Designing a minibinder against cysteine dioxygenase type I

The target is cysteine dioxygenase type I from Actinomycetes: MSLNTSLDFVTDTPTAAPPAPAAPLTPSTLRSIVRELAEQPDRWIHHVRLSTEDRWYRRLVAADDHEVWLISWLPGQSTGFHDHGGSRGAFAVALGELEELSLGGPEQGLLIRRLQAGTARAFGPEYVHDVRNTASGPAVTLHAYSPPLDSMAHYDLRAGGLVRTSEEGPEQW

The starting design is an 82-residue minibinder: MKIRISYKSEKLKIILDLIFKEGEIVKGKVSVFKNGKKEEEKSINSKDKKMNEEDFISLLFIELLKQLFKRKKKKAIKKIIQ

This is the structural model for those sequences.
């Protein structure tokens, strides 16, 4: 199945007030969106850039009920621990490999997932993770969020767990 | 000096080379190998593009991605037909 026919490339939408929030998409639906888009590289490949200062990212889809971001990762680049401001999400690895770090319950501690190209992850609205490129070459990923991101809190991992350190919003993106 | 990034899948290998002279990128090259044999090669001289280093590297990376996914798409079609 191609990417949902209702989805197109990002239009440069003005900063007009957004319409009323649509019902959020499920994590499973978001995963299907990014997995399908990752399998259609002709729709995003020409946008990809690499940046040495930090990860490069660009919004590809801006719809009422979700958005999709394209991200590239040079070796050593990471997000740090962060949440998604109450949005649910998914991402797919289109090229390269990444590590995803998260906290399980008190007995599980730090969980590490190694994600190869062709894999995708979905998560709920309270999920906190750190995504890192620990490989020797670049990676490219697609990330979907529903509702579209409104904020993102950042955390430090300390002996007692995650400690919220800052928050950012769309003006920083 | 040369910096090399390679991607390998089954019998396909794609190599991106960045070639430096006196500390500056002078050339980028994308090479495609199938079963150990070079099948395609595209080179771009940095002077021909009049762009900064990050944009030049990004352009070469896009070319590498084109070659990688072009080859994977052809393999998928062959599997379906068989």
């Amino acid at each position: 199945m191609s990417l949902n026919t209702s989805l197109d490339f990002v239009t440069d939408t003005p900063t007009a007030a957004p319409p009323a929030p649509a019902a959020p998409l499920t994590p499973s639906t978001l995963r299907s969106i990014v997995r399908e888009l990752a399998e259609q590289p002709d729709r995003w490949i020409h946008h990809v850039r690499l940046s040495t200062e930090d990860r490069w990212y660009r919004r590809l889809v801006a719809a009422d009920d979700h958005e999709v971001w394209l991200i590239s990762w040079l070796p050593g680049q990471s997000t740090g621990f962060h949440d998604h401001g109450g949005s649910r999400g998914a991402f797919a690895v289109a090229l390269g490999e990444l590590e995803e770090l998260s906290l399980g319950g008190p007995e599980q501690g730090l969980l590490i997932r190694r994600l190869q190209a062709g894999t995708a992850r979905a998560f709920g609205p309270e999920y906190v993770h750190d995504v890192r490129n620990t490989a020797s070459g670049p990676a490219v990923t697609l990330h979907a969020y529903s509702p579209p991101l409104d904020s993102m809190a950042h955390y430090d991992l300390r002996a007692g767990g995650l400690v919220r350190t800052s928050e950012e919003g769309p003006e920083q993106w | 000096m040369k910096i090399r990034i390679s991607y390998k899948s089954e019998k396909l290998k794609i190599i991106l080379d960045l070639i430096f002279k006196e500390g500056e990128i002078v050339k980028g090259k994308v090479s495609v190998f199938k079963n150990g044999k070079k099948e395609e090669e595209k080179s771009i001289n940095s002077k021909d593009k009049k762009m900064n280093e990050e944009d030049f590297i990004s352009l070469l990376f896009i070319e590498l991605l084109k070659q990688l996914f072009k080859r994977k798409k052809k393999k998928a079609i062959k599997k379906i037909i068989q």

The site runs from a target helix bearing P41, W44, I45 and H46 through the loop V48 to T52, and includes strand residues L95 and V140 and loop residue P138. The binder lays its first helix along this largely nonpolar surface, with its first strand alongside. None of these binders has been made or tested, and all structures and binding effects are computed. Each variant is compared with the baseline, the best design so far.

The first variant combines L65M and F69D on the binder's helix, and there is reason to expect much weaker binding. In the baseline, L65 rests against the target's I45, V48 and L95, and F69 against P41 and W44. The variant has no reliably predicted position. Putting a charge against nonpolar rings is plausibly costly, but either replacement could be responsible.

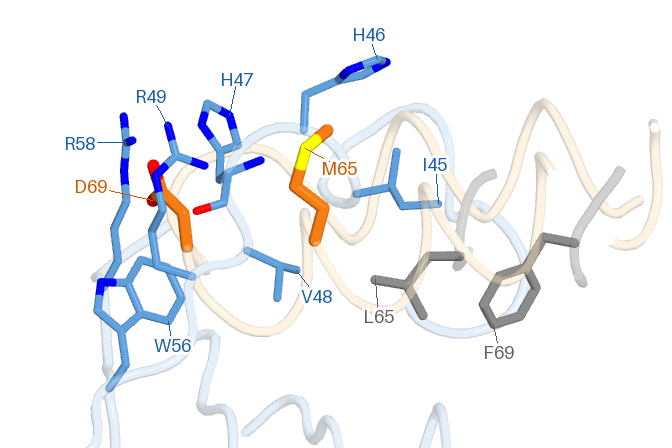
L65M and F69D overlaid on the earlier pose near target I45, H46 and V48, with old side chains gray, new ones orange and target residues blue. These views use one predicted model apiece and draw its polar contacts as dashes; the text goes by what most predictions agree on, which may be fewer bonds.

With F61M on the binder, predicted binding falls far below the baseline. F61 sits mid-helix among the target's V48, L50, L95, P138 and V140. Methionine leaves the docking uncertain, which suggests that this hollow needs a broad, rigid side chain as well as a nonpolar one.

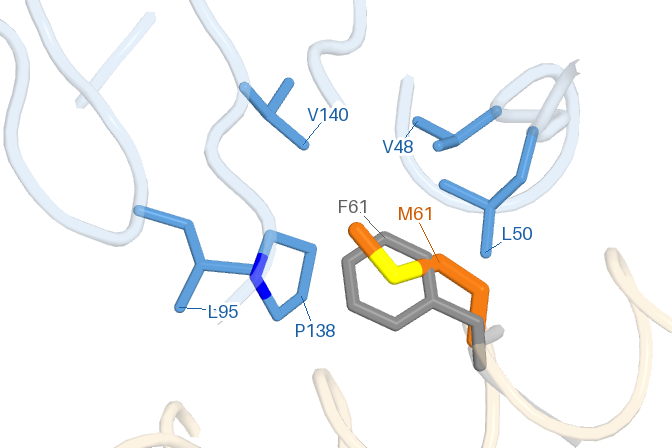
F61M beside target V48, L50, L95, P138 and V140.

Once F61W and F69Y are in place, the binder is predicted to hold the target much more loosely. Both positions stay aromatic, yet no dependable arrangement emerges. Tryptophan may overfill the hollow, or tyrosine's hydroxyl may sit poorly by the target's P41 and W44.

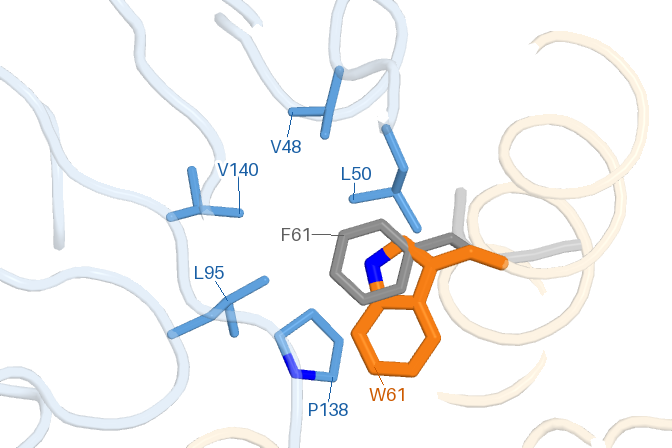
F61W beside target V48, L50, L95, P138 and V140.

K66L likely makes a looser binder, by prediction. The helical K66 lies against the target's H46, and with leucine the placement becomes uncertain. That contact alone does not explain the loss.

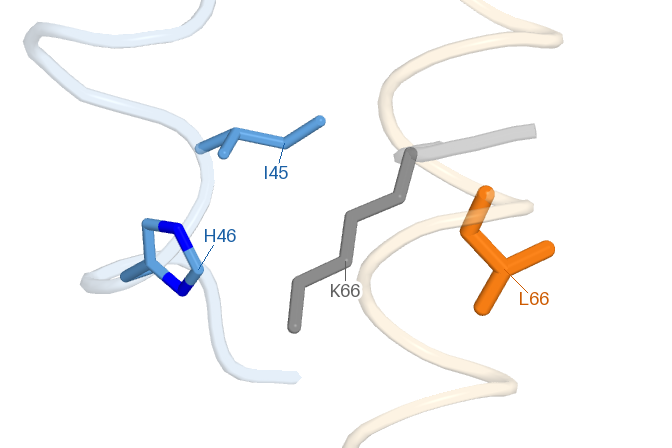
K66L overlaid on the earlier pose beside target I45 and H46.

For the complex, F61M with F69Y is computed to reduce affinity sharply. The ring contacts in the hollow and at the target's P41 and W44 give way to an unsettled docking. Since F61M alone is already very damaging, we learn little about F69Y.

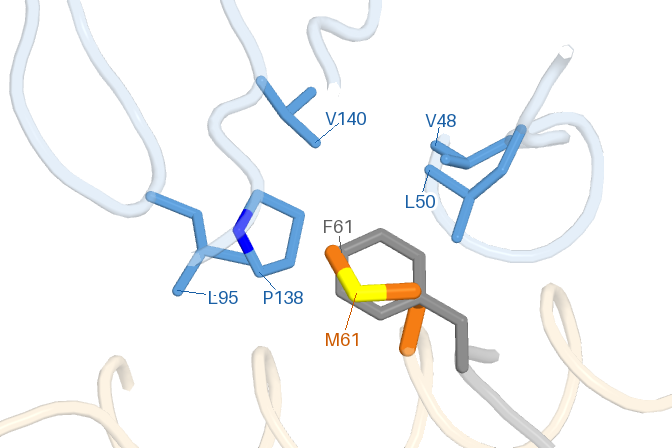
F61M among target V48, L50, L95, P138 and V140.

There is reason to expect that Y7F with L68I strengthens binding. On the binder's first strand, Y7 leans on the target's L95, whereas F7 makes no lasting contact. On the helix, L68 only grazes L95, whereas I68 settles against it. Isoleucine's branching may suit that surface better, though neither replacement is tested alone. Both enter the baseline.

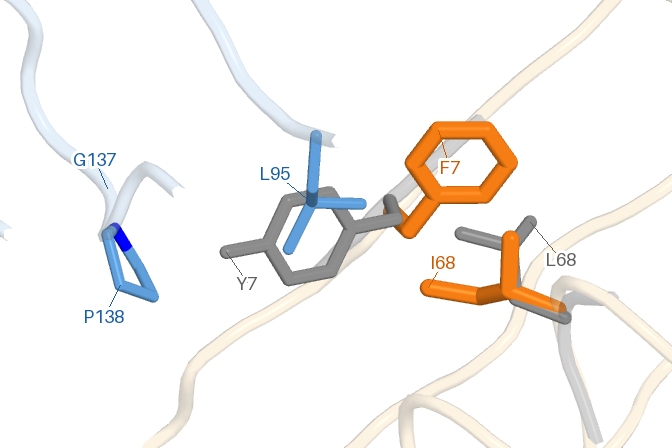
Y7F and L68I near target L95, G137 and P138.

With S58V, predicted binding drops steeply. The binder's helical S58 lies against the target's R49 and hydrogen-bonds to the backbone of L50. Valine has no hydroxyl to make that bond, and the variant cannot be placed with confidence.

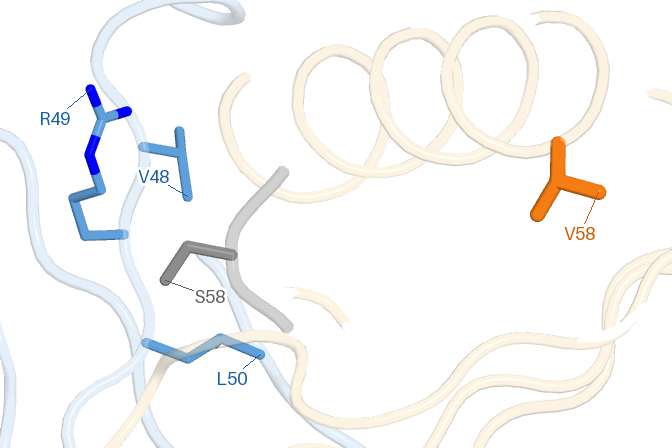
S58V overlaid on the earlier pose beside target V48, R49 and L50.

Once S58E is introduced, the modelled binder grips far more loosely. Glutamate might seem a natural partner for the target's R49, but no clear docking results. Taken with valine, this suggests that position 58 needs a small hydrogen-bonding group close to the target's backbone.

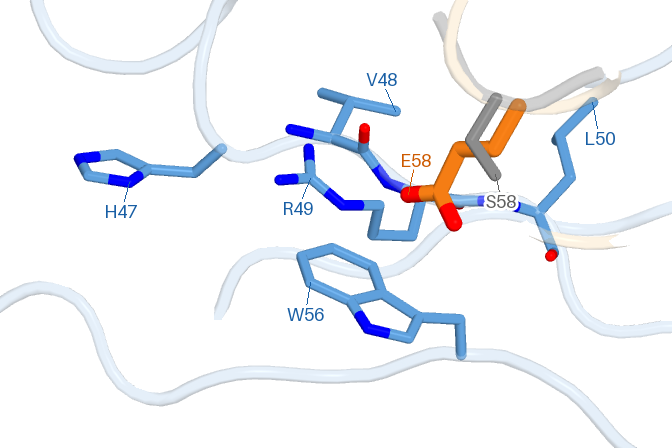
S58E overlaid on the earlier pose near target V48, R49 and L50.

L65V is predicted to make a much looser binder, and its position on the target is unresolved. Valine is nonpolar but shorter than leucine and less favorable in a helix, so it probably cannot span the target's I45, V48 and L95 as L65 does.

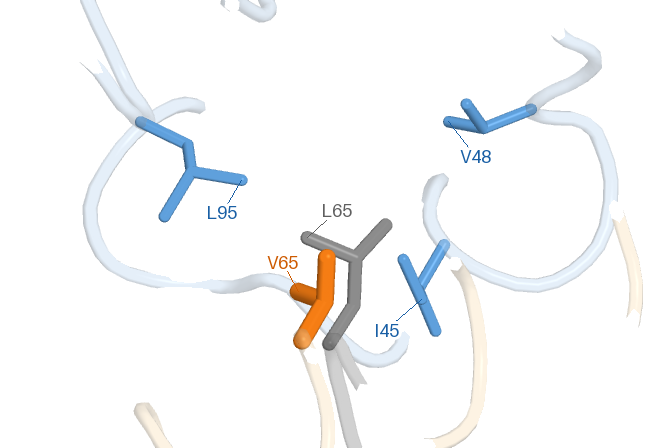
L65V beside target I45, V48 and L95.

For the complex, I5W with I57L is computed to enhance affinity greatly. On the first strand, I5 reaches only the target's P138, while W5 spreads across L50, L74, G137 and P138. On the helix, a glancing contact between I57 and the target's L50 becomes a firm one with L57. The binder's F7 also gains P138. Burying more nonpolar surface probably explains the gain, though the credit cannot be divided. Both replacements are carried forward.

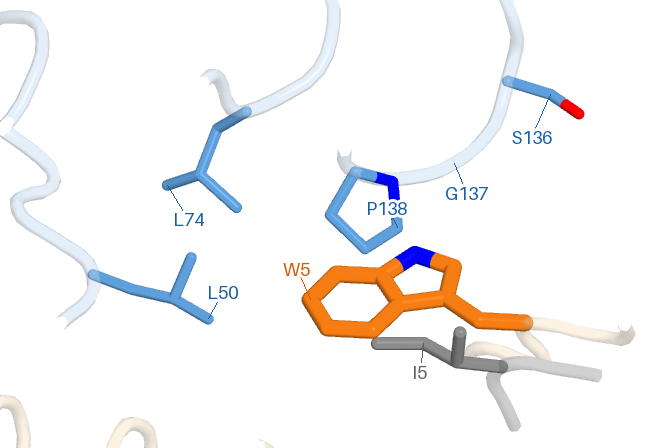
I5W beside target L50, L74, S136, G137 and P138.

There is reason to expect that W5M with F7E weakens binding greatly. M5 keeps none of the tryptophan's contacts steadily. F7 in this baseline covers the target's L95 and P138, while E7 merely brushes L95. The strand loses both rings and brings a charge to a nonpolar patch, and either change could contribute.

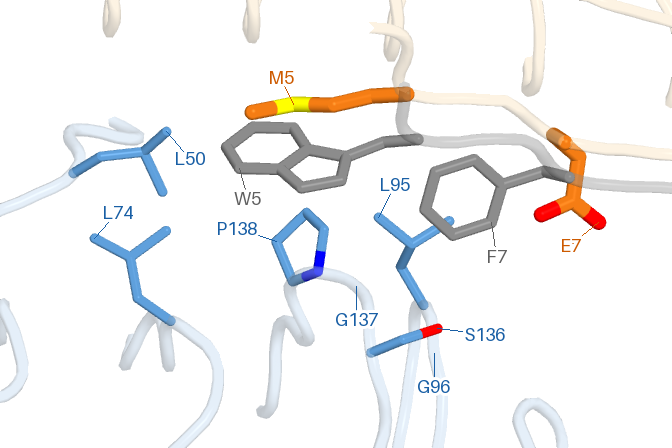
W5M and F7E near target L50, L74, L95, G137 and P138.

With F61H, predicted binding is far down. Histidine keeps a flat ring, but a smaller and more polar one, and the docking is again uncertain. The hollow around the target's V48, L50 and L95 seems to need both phenylalanine's shape and its nonpolar character.

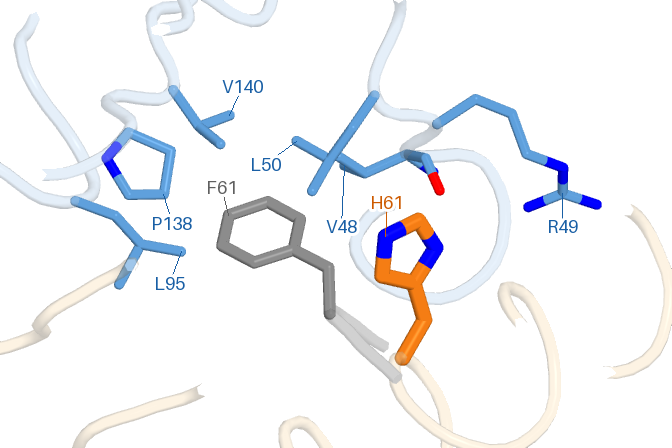
F61H beside target V48, L50, L95, P138 and V140.

Once E54A and F61H are combined, the binder is expected to attach much more loosely, with no trustworthy placement. The helical E54 touches the target's S51 and hydrogen-bonds to both the side chain and backbone of T52. Alanine cannot make these bonds, but F61H is so damaging alone that their worth stays unknown.

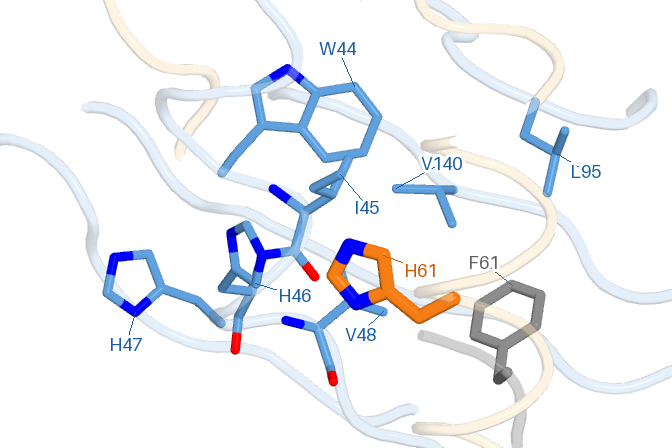
F61H overlaid on the earlier pose near target I45, V48, L95 and V140.

I62F with K66Y is predicted to leave the binder neither tighter nor looser. On the helix, I62 meets the target's H46, and F62 adds I45, as does the binder's F69. K66 by now only skims I45 and H46, and Y66 skims just I45. Extra contact evidently need not improve the prediction, and the baseline stands.

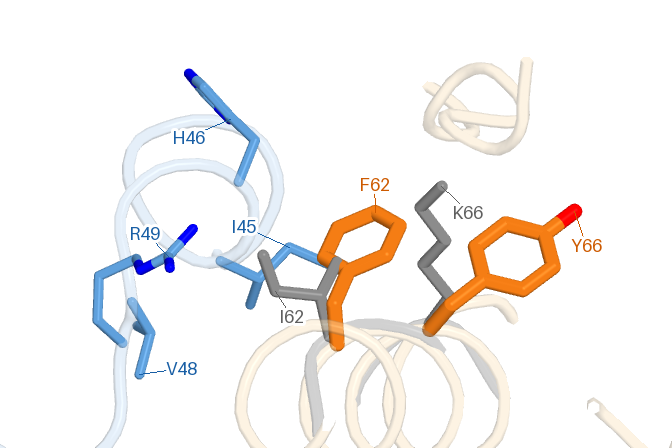
I62F and K66Y near target I45, H46, V48 and R49.

For the complex, W5F with I19T is computed to reduce affinity. F5 retains the target's G137 and P138 but loses L50 and L74, suggesting that tryptophan's longer reach matters. Position 19, on the binder's second strand, has no stable target contact either way, though threonine could affect the fold.

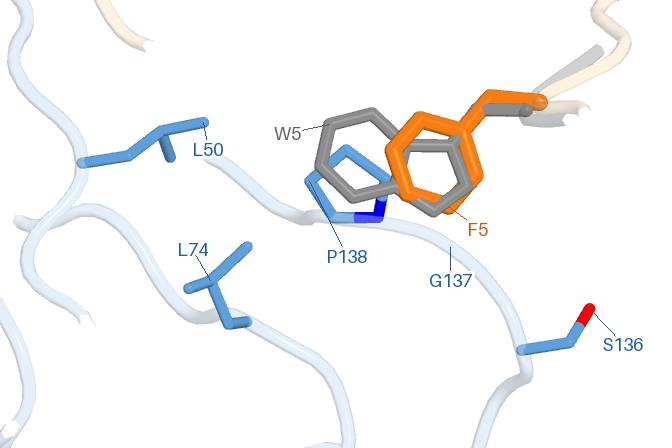
W5F beside target L50, L74, G137 and P138.

There is reason to expect that K73L strengthens binding. The helical K73 forms a salt bridge with the target's D42. L73 gives that up and nestles against P41, D42 and I45. Nearby, the binder's K72 gains a salt bridge to E39 and contact with P41, while its A76 meets D42. Leucine apparently lets this stretch of helix seat more closely, outweighing an exposed charge pair. K73L joins the baseline.

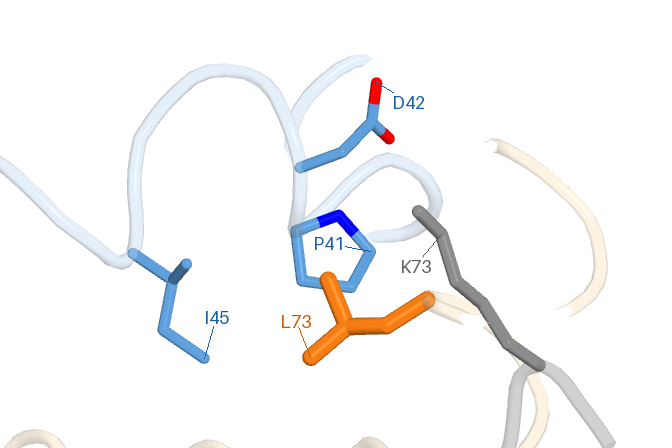
K73L beside target P41, D42 and I45, with the old binder overlaid on the new pose.

With I62V, predicted binding is essentially level. Isoleucine's contact with the target's H46 becomes light touches on I45, H46 and V48. Together with the phenylalanine variant, this suggests that position 62 tolerates nonpolar side chains of different sizes. The baseline keeps isoleucine.

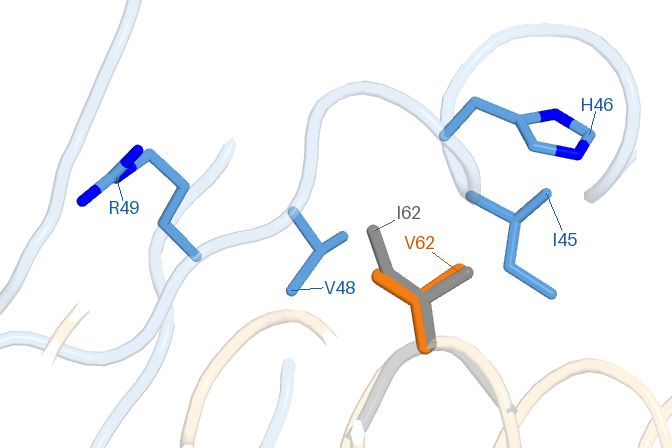
I62V near target I45, H46, V48 and R49.

Once F20Y and K78E are introduced, the binder is predicted to bind about as before. Position 20 on its second strand and position 78 on its helix make no sustained target contact before or after, which fits the result. Neither replacement is kept.

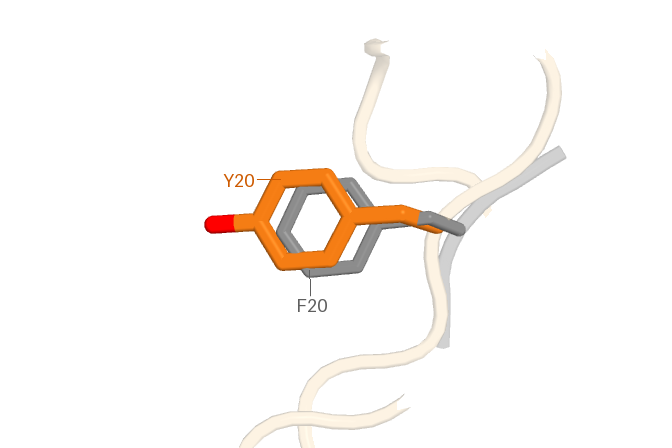
F20Y, with no target residue close enough to be drawn.

The best design carries I5W, Y7F, I57L, L68I and K73L. It is predicted to bind far better than the start, and its interface is modelled with confidence.

Its sequence is: MKIRWSFKSEKLKIILDLIFKEGEIVKGKVSVFKNGKKEEEKSINSKDKKMNEEDFLSLLFIELLKQIFKRKLKKAIKKIIQ

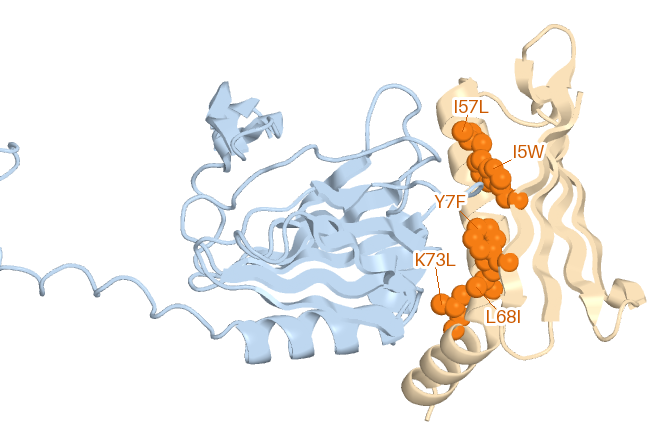
The final complex, with the target pale blue, the binder pale orange and side chains that differ from the start as orange spheres.

The predictions favor a continuous nonpolar face with a few well-placed polar groups. At its center, the binder needs phenylalanine at 61 for the hollow formed by the target's V48, L50, L95, P138 and V140, leucine at 65 across I45, V48 and L95, and a small serine at 58 for the backbone of L50. A broad tryptophan at 5 and leucine at 57 are favored around the target's L50, and phenylalanine at 7 with isoleucine at 68 around L95, though each is supported only by paired replacements. Leucine at 73 suits the target's P41, D42 and I45, with the binder's K72 pairing with E39. The binder's F69 and E54 are sensible to keep, although neither is varied alone, while position 62 appears flexible.

The predictions argue against methionine or histidine at 61, valine at 65, valine or glutamate at 58, and leucine at 66. Less directly, they also discourage tryptophan at 61, smaller side chains at 5, and acidic residues at 7 or 69, where the binder faces nonpolar parts of the target.